The target is a UPF0033 domain-containing protein from Piscirickettsiaceae, and the sequence used may be a single domain of it. Its site spans two helices and the adjoining loops.

Target sequence: MTPTDNTDQNANPLFVDARGLKCPMPVIKLQQAIRQLKNGSEIASKTSRDTCQIIMACTDAGAPKDIESWCRVNRHTFLGCEPADDGYQCRIEVTL

The binder is a helical minibinder of 94 residues.

Starting design: SEEEYFLKFFKKNFEEFLKFAKDDKHSAREFLKKIKKELKKELKDFDPELAELFLEFVASIFEEFEESGDDDAEEFMDYLLDTMLKFLKYLRQQ

Folding the sequences together gives this model.
């Protein structure tokens, strides 16, 4: 049985779950996810611009700022963070 | 104090790396080997899978810095040092 949401479609962002993890583990998981994307194990072709959006779920209050700093150092785009239940959902855009 | 020693070691070696790294990929790779070796020593009493994961994270940051050709190394160094401190703190709380 496969979870049925819209996070795994060609136009949809990739979802990374870092809830319950303290810094710096959320950005470490983010990097792992991006490395897997670059290894070409994704479904279907990417957009013509070779970019991918990622949504990270996290709960550590320090994680949004850590993710933003990580994006700046790695020259990815931090699109923002929105509150969710007991944490945050941060959106980033990665160039592959 | 061991944390302080490691951070001084990292800063000194990173500054030397920056002096020569723009045109010498071999130098960057040797620096990464050196840092990996010292981090493995520092992390020896902790979860080895977690330590290896962090070492790969550090290597990836260095690859990005090397590919960028960016002269503003202060931001990379500050980020790496800050992240190493957070990781060591995380490990002690486990």
């Amino acid at each position: 049985m496969t979870p049925t949401d819209n996070t795994d479609q060609n136009a949809n962002p990739l979802f990374v779950d870092a809830r319950g993890l303290k810094c710096p583990m959320p950005v470490i998981k983010l990097q792992q996810a991006i490395r897997q994307l670059k290894n070409g194990s994704e479904i279907a072709s990417k957009t013509s611009r070779d970019t991918c959006q990622i949504i990270m779920a996290c709960t550590d209050a320090g994680a949004p700022k850590d993710i933003e700093s990580w994006c700046r150092v790695n020259r990815h785009t931090f699109l923002g963070c929105e509150p969710a239940d007991d944490g945050y959902q941060c959106r980033i855009e990665v160039t592959l | 104090s061991e944390e302080e020693y490691f951070l001084k070691f990292f800063k000194k070696n990173f500054e030397e790396f920056l002096k020569f790294a723009k045109d010498d990929k071999h130098s960057a790779r040797e620096f990464l080997k050196k840092i990996k070796k010292e981090l493995k020593k520092e992390l020896k009493d902790f979860d080895p899978e977690l330590a290896e994961l962090f070492l790969e994270f550090v290597a990836s940051i260095f690859e990005e810095f090397e590919e960028s050709g960016d002269d503003d190394a202060e931001e990379f160094m500050d980020y790496l040092l800050d992240t190493m401190l957070k990781f060591l703190k995380y490990l002690r709380q486990q």

On the target, P24, M25, V27, I28, W70 and V73 form a nonpolar patch, bordered by polar and charged residues such as Q31, R35, D66, R72 and R75. The binder lays helices 3 and 4 across it. Nothing here is measured: structures and outcomes alike are computed predictions. Each mutant is built on the parent, the best design so far, and compared with it.

## Mutant 1: F57A

For F57A, predicted affinity falls sharply relative to the parent. Binder F57, on helix 3, rests against target V27, I28, Q31 and W70. With alanine, the complex has no reliable placement. Removing the ring probably leaves a gap over the middle of the patch.

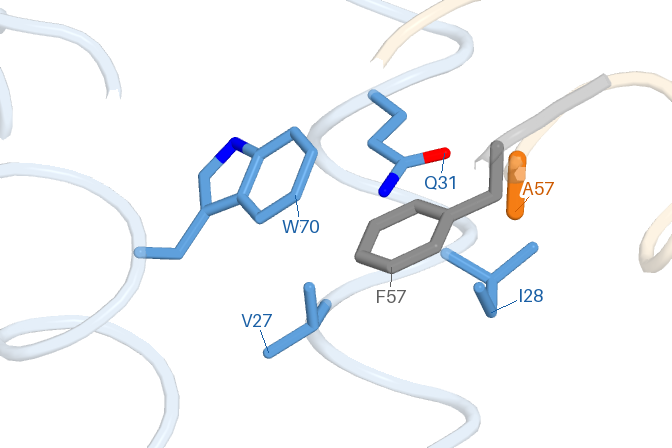
Binder F57A with target V27, I28, Q31 and W70, showing the old side chain in gray, the new one in orange and target residues in blue. Here and below, any dashes link polar atoms that lie close in one sampled model; only those that persist from model to model count as bonds in the text.

## Mutant 2: E56S, F87L

In the presence of E56S and F87L, modelled binding appears greatly diminished. Binder E56 only grazes target Q31 and R35, while F87, on helix 4, covers P24, M25 and I28. The mutant finds no dependable binding position. The smaller leucine is the likelier cause, though the edits are not separated.

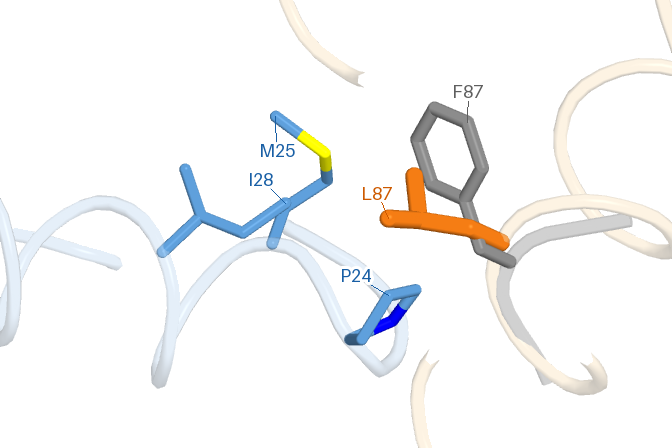
Binder F87L with target P24, M25 and I28.

## Mutant 3: L50K, E75D

The expected effect of L50K with E75D on affinity is strongly detrimental. In the parent, binder L50 lies against target M25 and binder E75 forms a salt bridge with R72. The mutant's placement is uncertain. Lysine brings charge to a nonpolar contact and aspartate shortens the acid's reach, so either could be responsible.

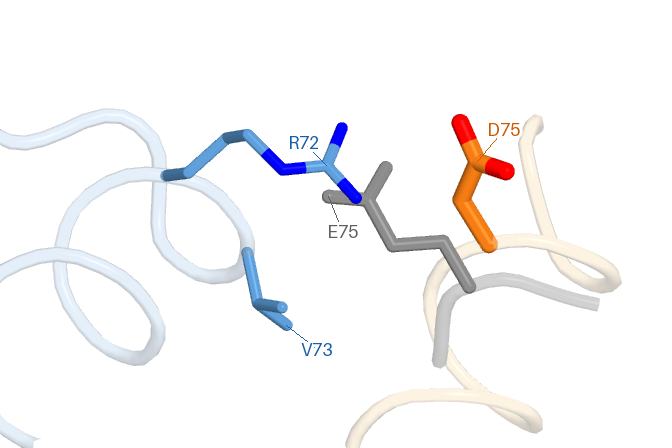
Binder E75D with target R72 and V73.

## Mutant 4: T83Y

T83Y is predicted to be highly unfavorable for binding. Binder T83 sits on helix 4 against target P24, and with tyrosine no convincing complex emerges. The space beside the proline may be too tight for an aromatic ring.

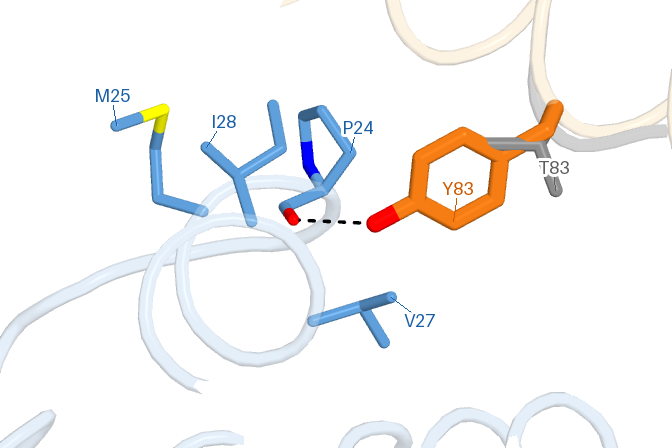
Binder T83Y with target P24, M25, V27 and I28.

## Mutant 5: Y79F

For Y79F, computed affinity rises. Both rings contact target S69, W70 and V73 from helix 4, so the gain plausibly comes from removing a hydroxyl that is costly to bury. Elsewhere, binder E64 trades target N74 for a salt bridge with K38, binder F57 loses contact with W70, and binder D82 comes near the like-charged target D66. Y79F is carried forward.

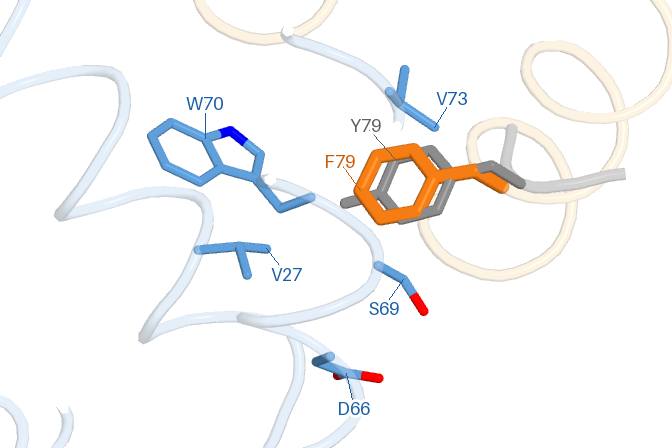
Binder Y79F with target V27, D66, S69, W70 and V73.

## Mutant 6: I61V, D71E

With I61V and D71E present, predicted binding appears much weaker. Binder I61, on helix 3, brushes target Q31, W70 and N74, whereas valine rests on Q31 alone. Loop position 71 makes no lasting target contact as either acid, and binder D82 is no longer close to target D66. These contacts do not explain so large a loss.

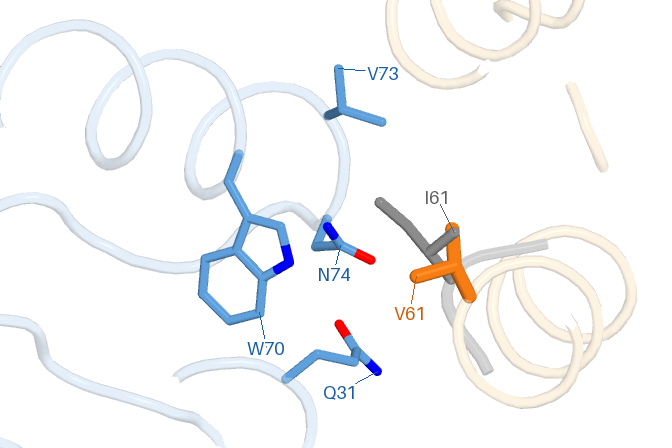
Binder I61V with target Q31, W70, V73 and N74.

## Mutant 7: S60D, D71E

The modelled effect of S60D with D71E on affinity is detrimental. On helix 3, binder S60 hydrogen-bonds to target Q31. Aspartate gives up that bond but stays against Q31 and adds a salt bridge with R35. Binder E71 just reaches target R75, binder D72 pairs with that arginine, and binder F54 leaves target I28. Two new salt bridges are not enough to improve this mutant.

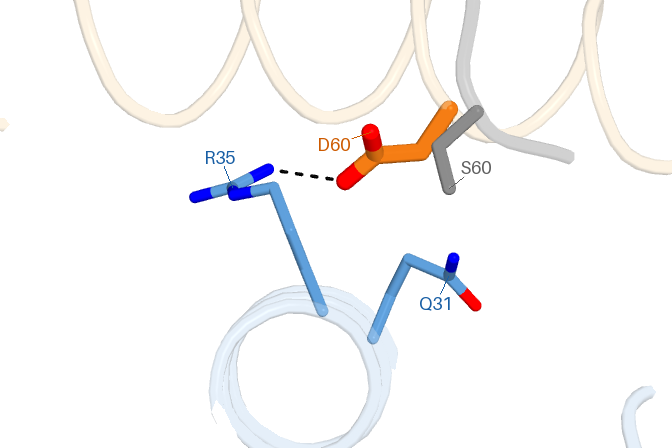
Binder S60D with target Q31 and R35.

## Mutant 8: E56M, F87P

E56M with F87P is expected to be very unfavorable for binding. Binder E56 has only a glancing contact with target R35, but F87 lies across P24, M25 and I28. No trustworthy complex results. Proline removes the ring and tends to break helices, making it the stronger suspect.

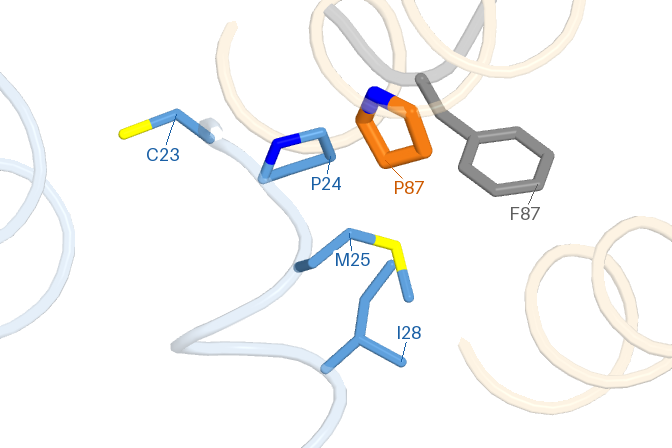
Binder F87P, with the mutant laid onto the parent's pose, beside target C23, P24, M25 and I28.

## Mutant 9: S60D, S68R

For S60D with S68R, predicted affinity rises. Binder D60 again exchanges the hydrogen bond to target Q31 for a salt bridge with R35. Binder S68, on helix 3, has no stable target contact, but arginine hydrogen-bonds to the backbone of V73 and lies along N74 and R75, despite sharing the latter's charge.

Mutant 7 has the same parent and also carries S60D, so the difference comes from adding S68R, omitting D71E, or both. S60D and S68R are carried forward.

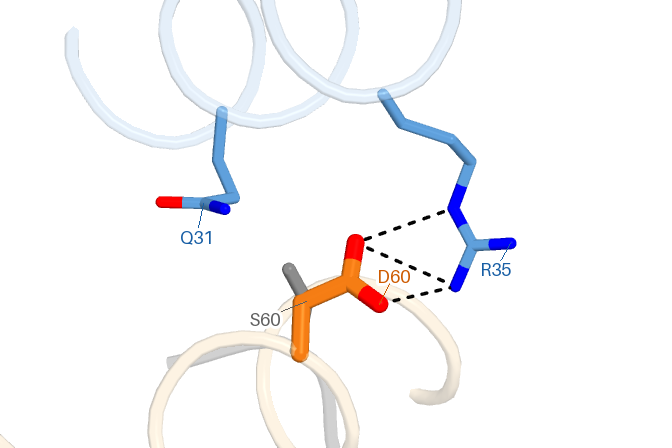
Binder S60D with target Q31 and R35.

## Mutant 10: F76V, T83I

In the presence of F76V and T83I, computed binding appears enhanced. Both positions lie on helix 4 and keep their partners, 76 with target V73 and 83 with P24. Binder Y90 gains contact with P24, while binder F54 leaves I28 and I61 leaves Q31. Isoleucine may suit the proline better than polar threonine does, without tyrosine's bulk, but the credit cannot be divided. Both edits are carried forward.

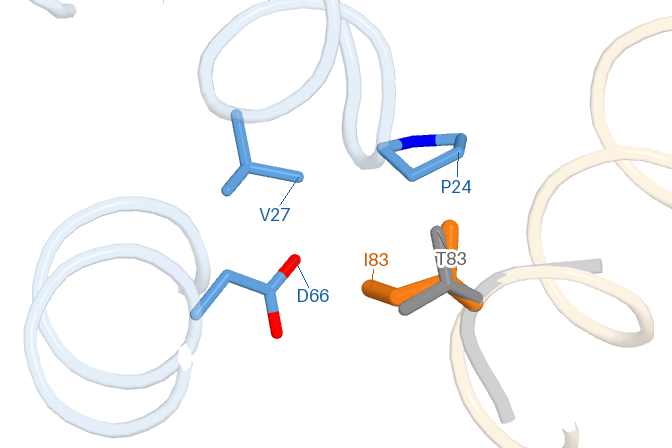
Binder T83I with target P24, V27 and D66.

## Mutant 11: E64Y, I83T

The predicted effect of E64Y with I83T on affinity is severely detrimental. Binder E64, on helix 3, hydrogen-bonds to target Q31 and forms a salt bridge with K38. Tyrosine hydrogen-bonds to K38 and touches N74, but offers no countercharge. T83 still meets target P24, and binder K86 picks up C23. However, binder Y90 loses P24 and R68 loses its hold on V73 and N74. Either the lost charge pair or the return to threonine could matter.

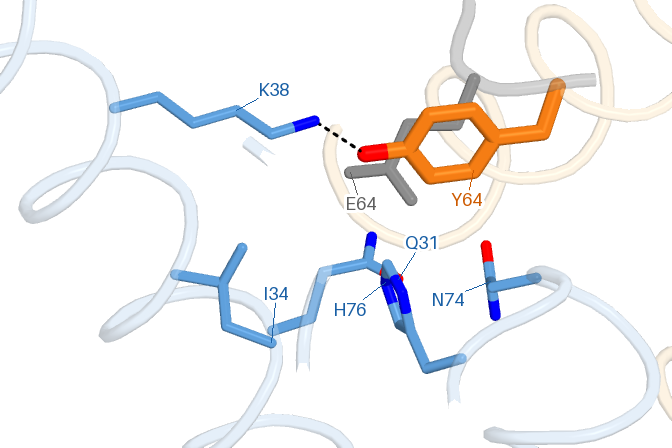
Binder E64Y with target Q31, I34, K38, N74 and H76.

## Mutant 12: E4R

E4R is unfavorable for modelled binding. Binder position 4 is on helix 1, and neither side chain makes a persistent contact with the target. The contacts leave this result unexplained.

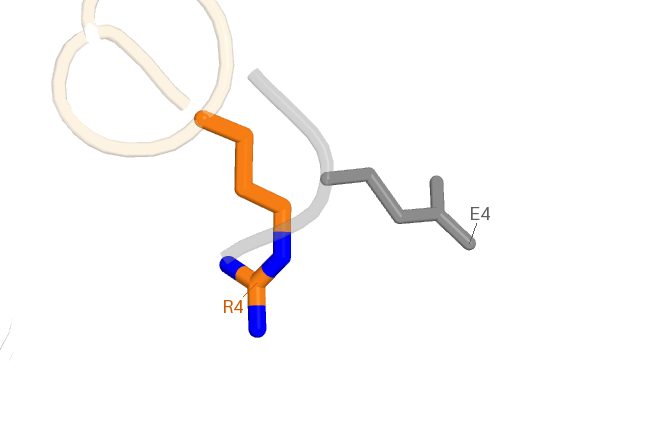
Binder E4R, with the parent laid onto the new pose and no target residue near enough to draw.

## Mutant 13: R68E, Q93E

For R68E with Q93E, expected affinity drops steeply. Binder E68 still lies against target R75 but loses N74 and the hydrogen bond to the V73 backbone. Near the end of helix 4, binder Q93 skims target K22, and glutamate makes this a salt bridge. Both charges look complementary on paper, which suggests that arginine's reach and hydrogen bond count for more than charge matching here.

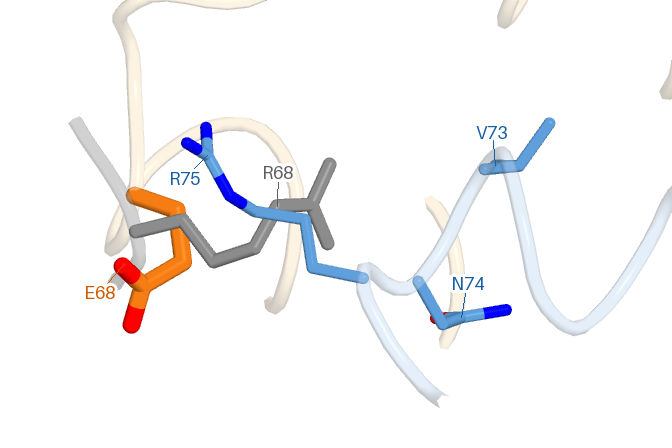
Binder R68E with target V73, N74 and R75.

## Mutant 14: F79A, F87R

With F79A and F87R present, predicted binding appears drastically reduced. Binder F79 covers target S69, W70 and V73, and F87 covers P24, M25 and I28. Without them the binder has no credible placement. Alanine probably leaves one nonpolar surface bare while arginine puts a charge on the other.

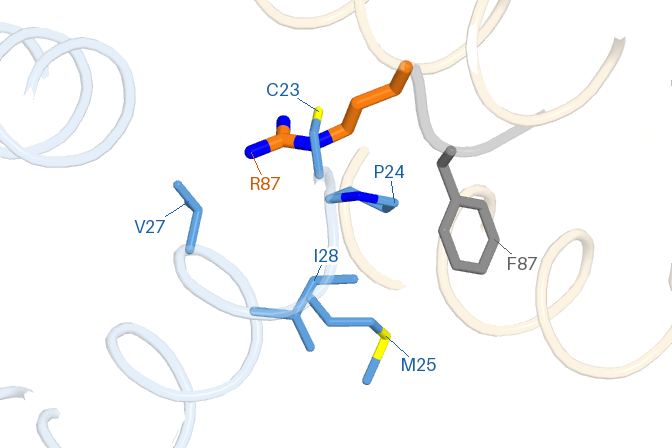
Binder F87R with target C23, P24, M25, V27 and I28.

## Mutant 15: E56D, F87L

The computed effect of E56D with F87L on affinity is heavily detrimental. Binder E56 leans on target R35, and aspartate forms a salt bridge with it. L87 keeps target P24 but not M25 or I28. Binder L50 gains M25, while Y90 loses P24 and R68 loses N74. The new charge pair apparently cannot make up for the reduced nonpolar coverage.

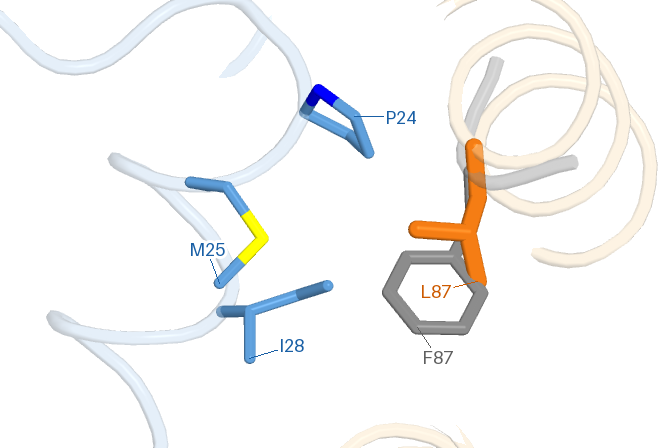
Binder F87L with target P24, M25 and I28.

## Mutant 16: R68N, F87L

R68N with F87L is predicted to be unfavorable for binding. Binder N68 hydrogen-bonds to target R75 but reaches neither V73 nor N74, and L87 again holds only P24. Binder E64 trades its K38 salt bridge for contact with N74, D60 hydrogen-bonds to Q31, L50 meets M25, and Y90 leaves P24. F87L is never tested alone, but all three mutants carrying it fall behind their parents.

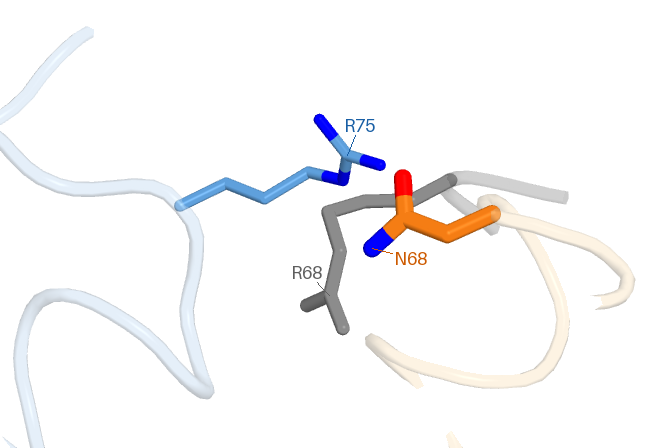
Binder R68N, with the parent laid onto the new pose, beside target R75.

## Mutant 17: F79W

For F79W, modelled affinity falls a long way. Tryptophan keeps target W70 and V73 but loses S69. Binder R68 comes away from N74 and E75 no longer lies against R72, although F54 regains I28. The larger ring may fit poorly and displace its neighbors. Tyrosine also trails phenylalanine here, so the site seems to prefer a plain, compact ring.

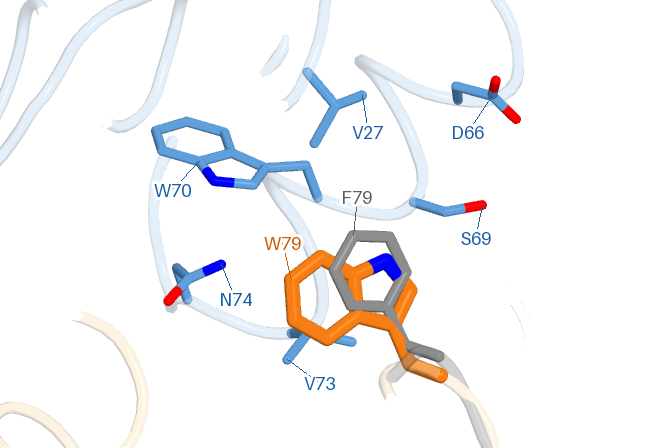
Binder F79W with target V27, D66, S69, W70, V73 and N74.

## Mutant 18: F79M, D82E

In the presence of F79M and D82E, expected binding appears far weaker. Binder M79 keeps target S69 and W70 but loses V73, and E82 remains near the like-charged D66. Binder I61 and I83 now touch W70, and D72 pairs with R75. Packing is lost between binder R68, E75 and Y90 and target N74, R72 and P24, respectively. Flexible methionine may be a poor substitute for a flat ring, though D82E could contribute.

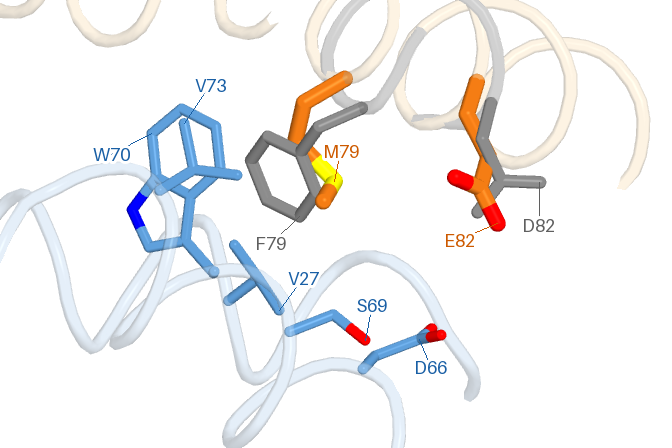
Binder F79M and D82E with target V27, D66, S69, W70 and V73.

## Mutant 19: I83V, K86R

The predicted effect of I83V with K86R on affinity is strongly detrimental. Both helix 4 positions still contact target P24, and arginine preserves lysine's salt bridge with D66. Elsewhere, binder Y90 loses P24 and R68 loses N74. A subtle change of fit is possible, but the contacts hardly account for the size of the drop.

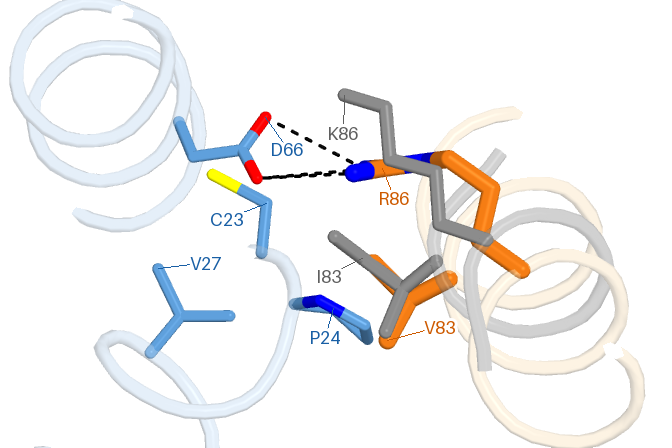
Binder K86R and I83V with target C23, P24, V27 and D66.

## What the target wants

The best design is mutant 10, which carries S60D, S68R, F76V, Y79F and T83I. Its predicted binding is far better than that of the starting design, and its interface is modelled with confidence.

Final design: SEEEYFLKFFKKNFEEFLKFAKDDKHSAREFLKKIKKELKKELKDFDPELAELFLEFVADIFEEFEERGDDDAEEVMDFLLDIMLKFLKYLRQQ

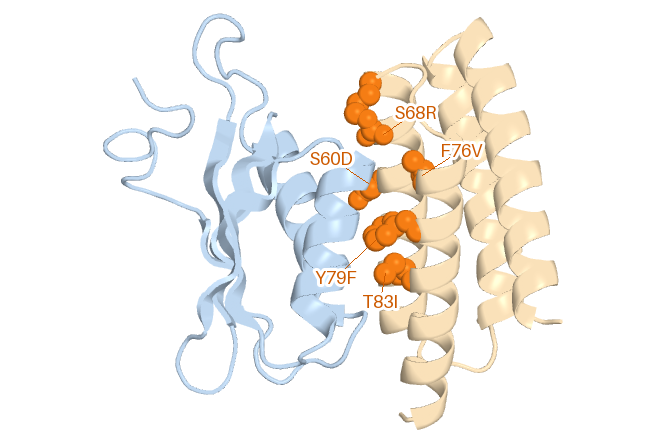
The whole final complex, with the target in pale blue, the binder in pale orange and side chains that differ from the start as orange spheres.

The predictions favor a nonpolar center built on three binder phenylalanines: F57 over target V27, I28, Q31 and W70, F79 over S69, W70 and V73, and F87 over P24, M25 and I28. Single edits support the choices at 57 and 79, while the case for 87 rests on paired edits. Beside them, the best design uses aliphatic side chains, with I83 on target P24, V76 on V73 and L53 on I28, and adds Y90 across K22, P24 and M25.

At the rim, the favored arrangement sets binder acids D60, E64 and E75 against target R35, K38 and R72, and binder K86 against D66. Position 68 appears to want a long hydrogen-bond donor, with arginine reaching the target's V73 backbone.

The predictions argue against shrinking the central rings or replacing them with charged residues or proline, against tyrosine or tryptophan at 79, and against tyrosine at 83. They also discourage giving up packing for an extra salt bridge, since several mutants gain one and still lose predicted affinity.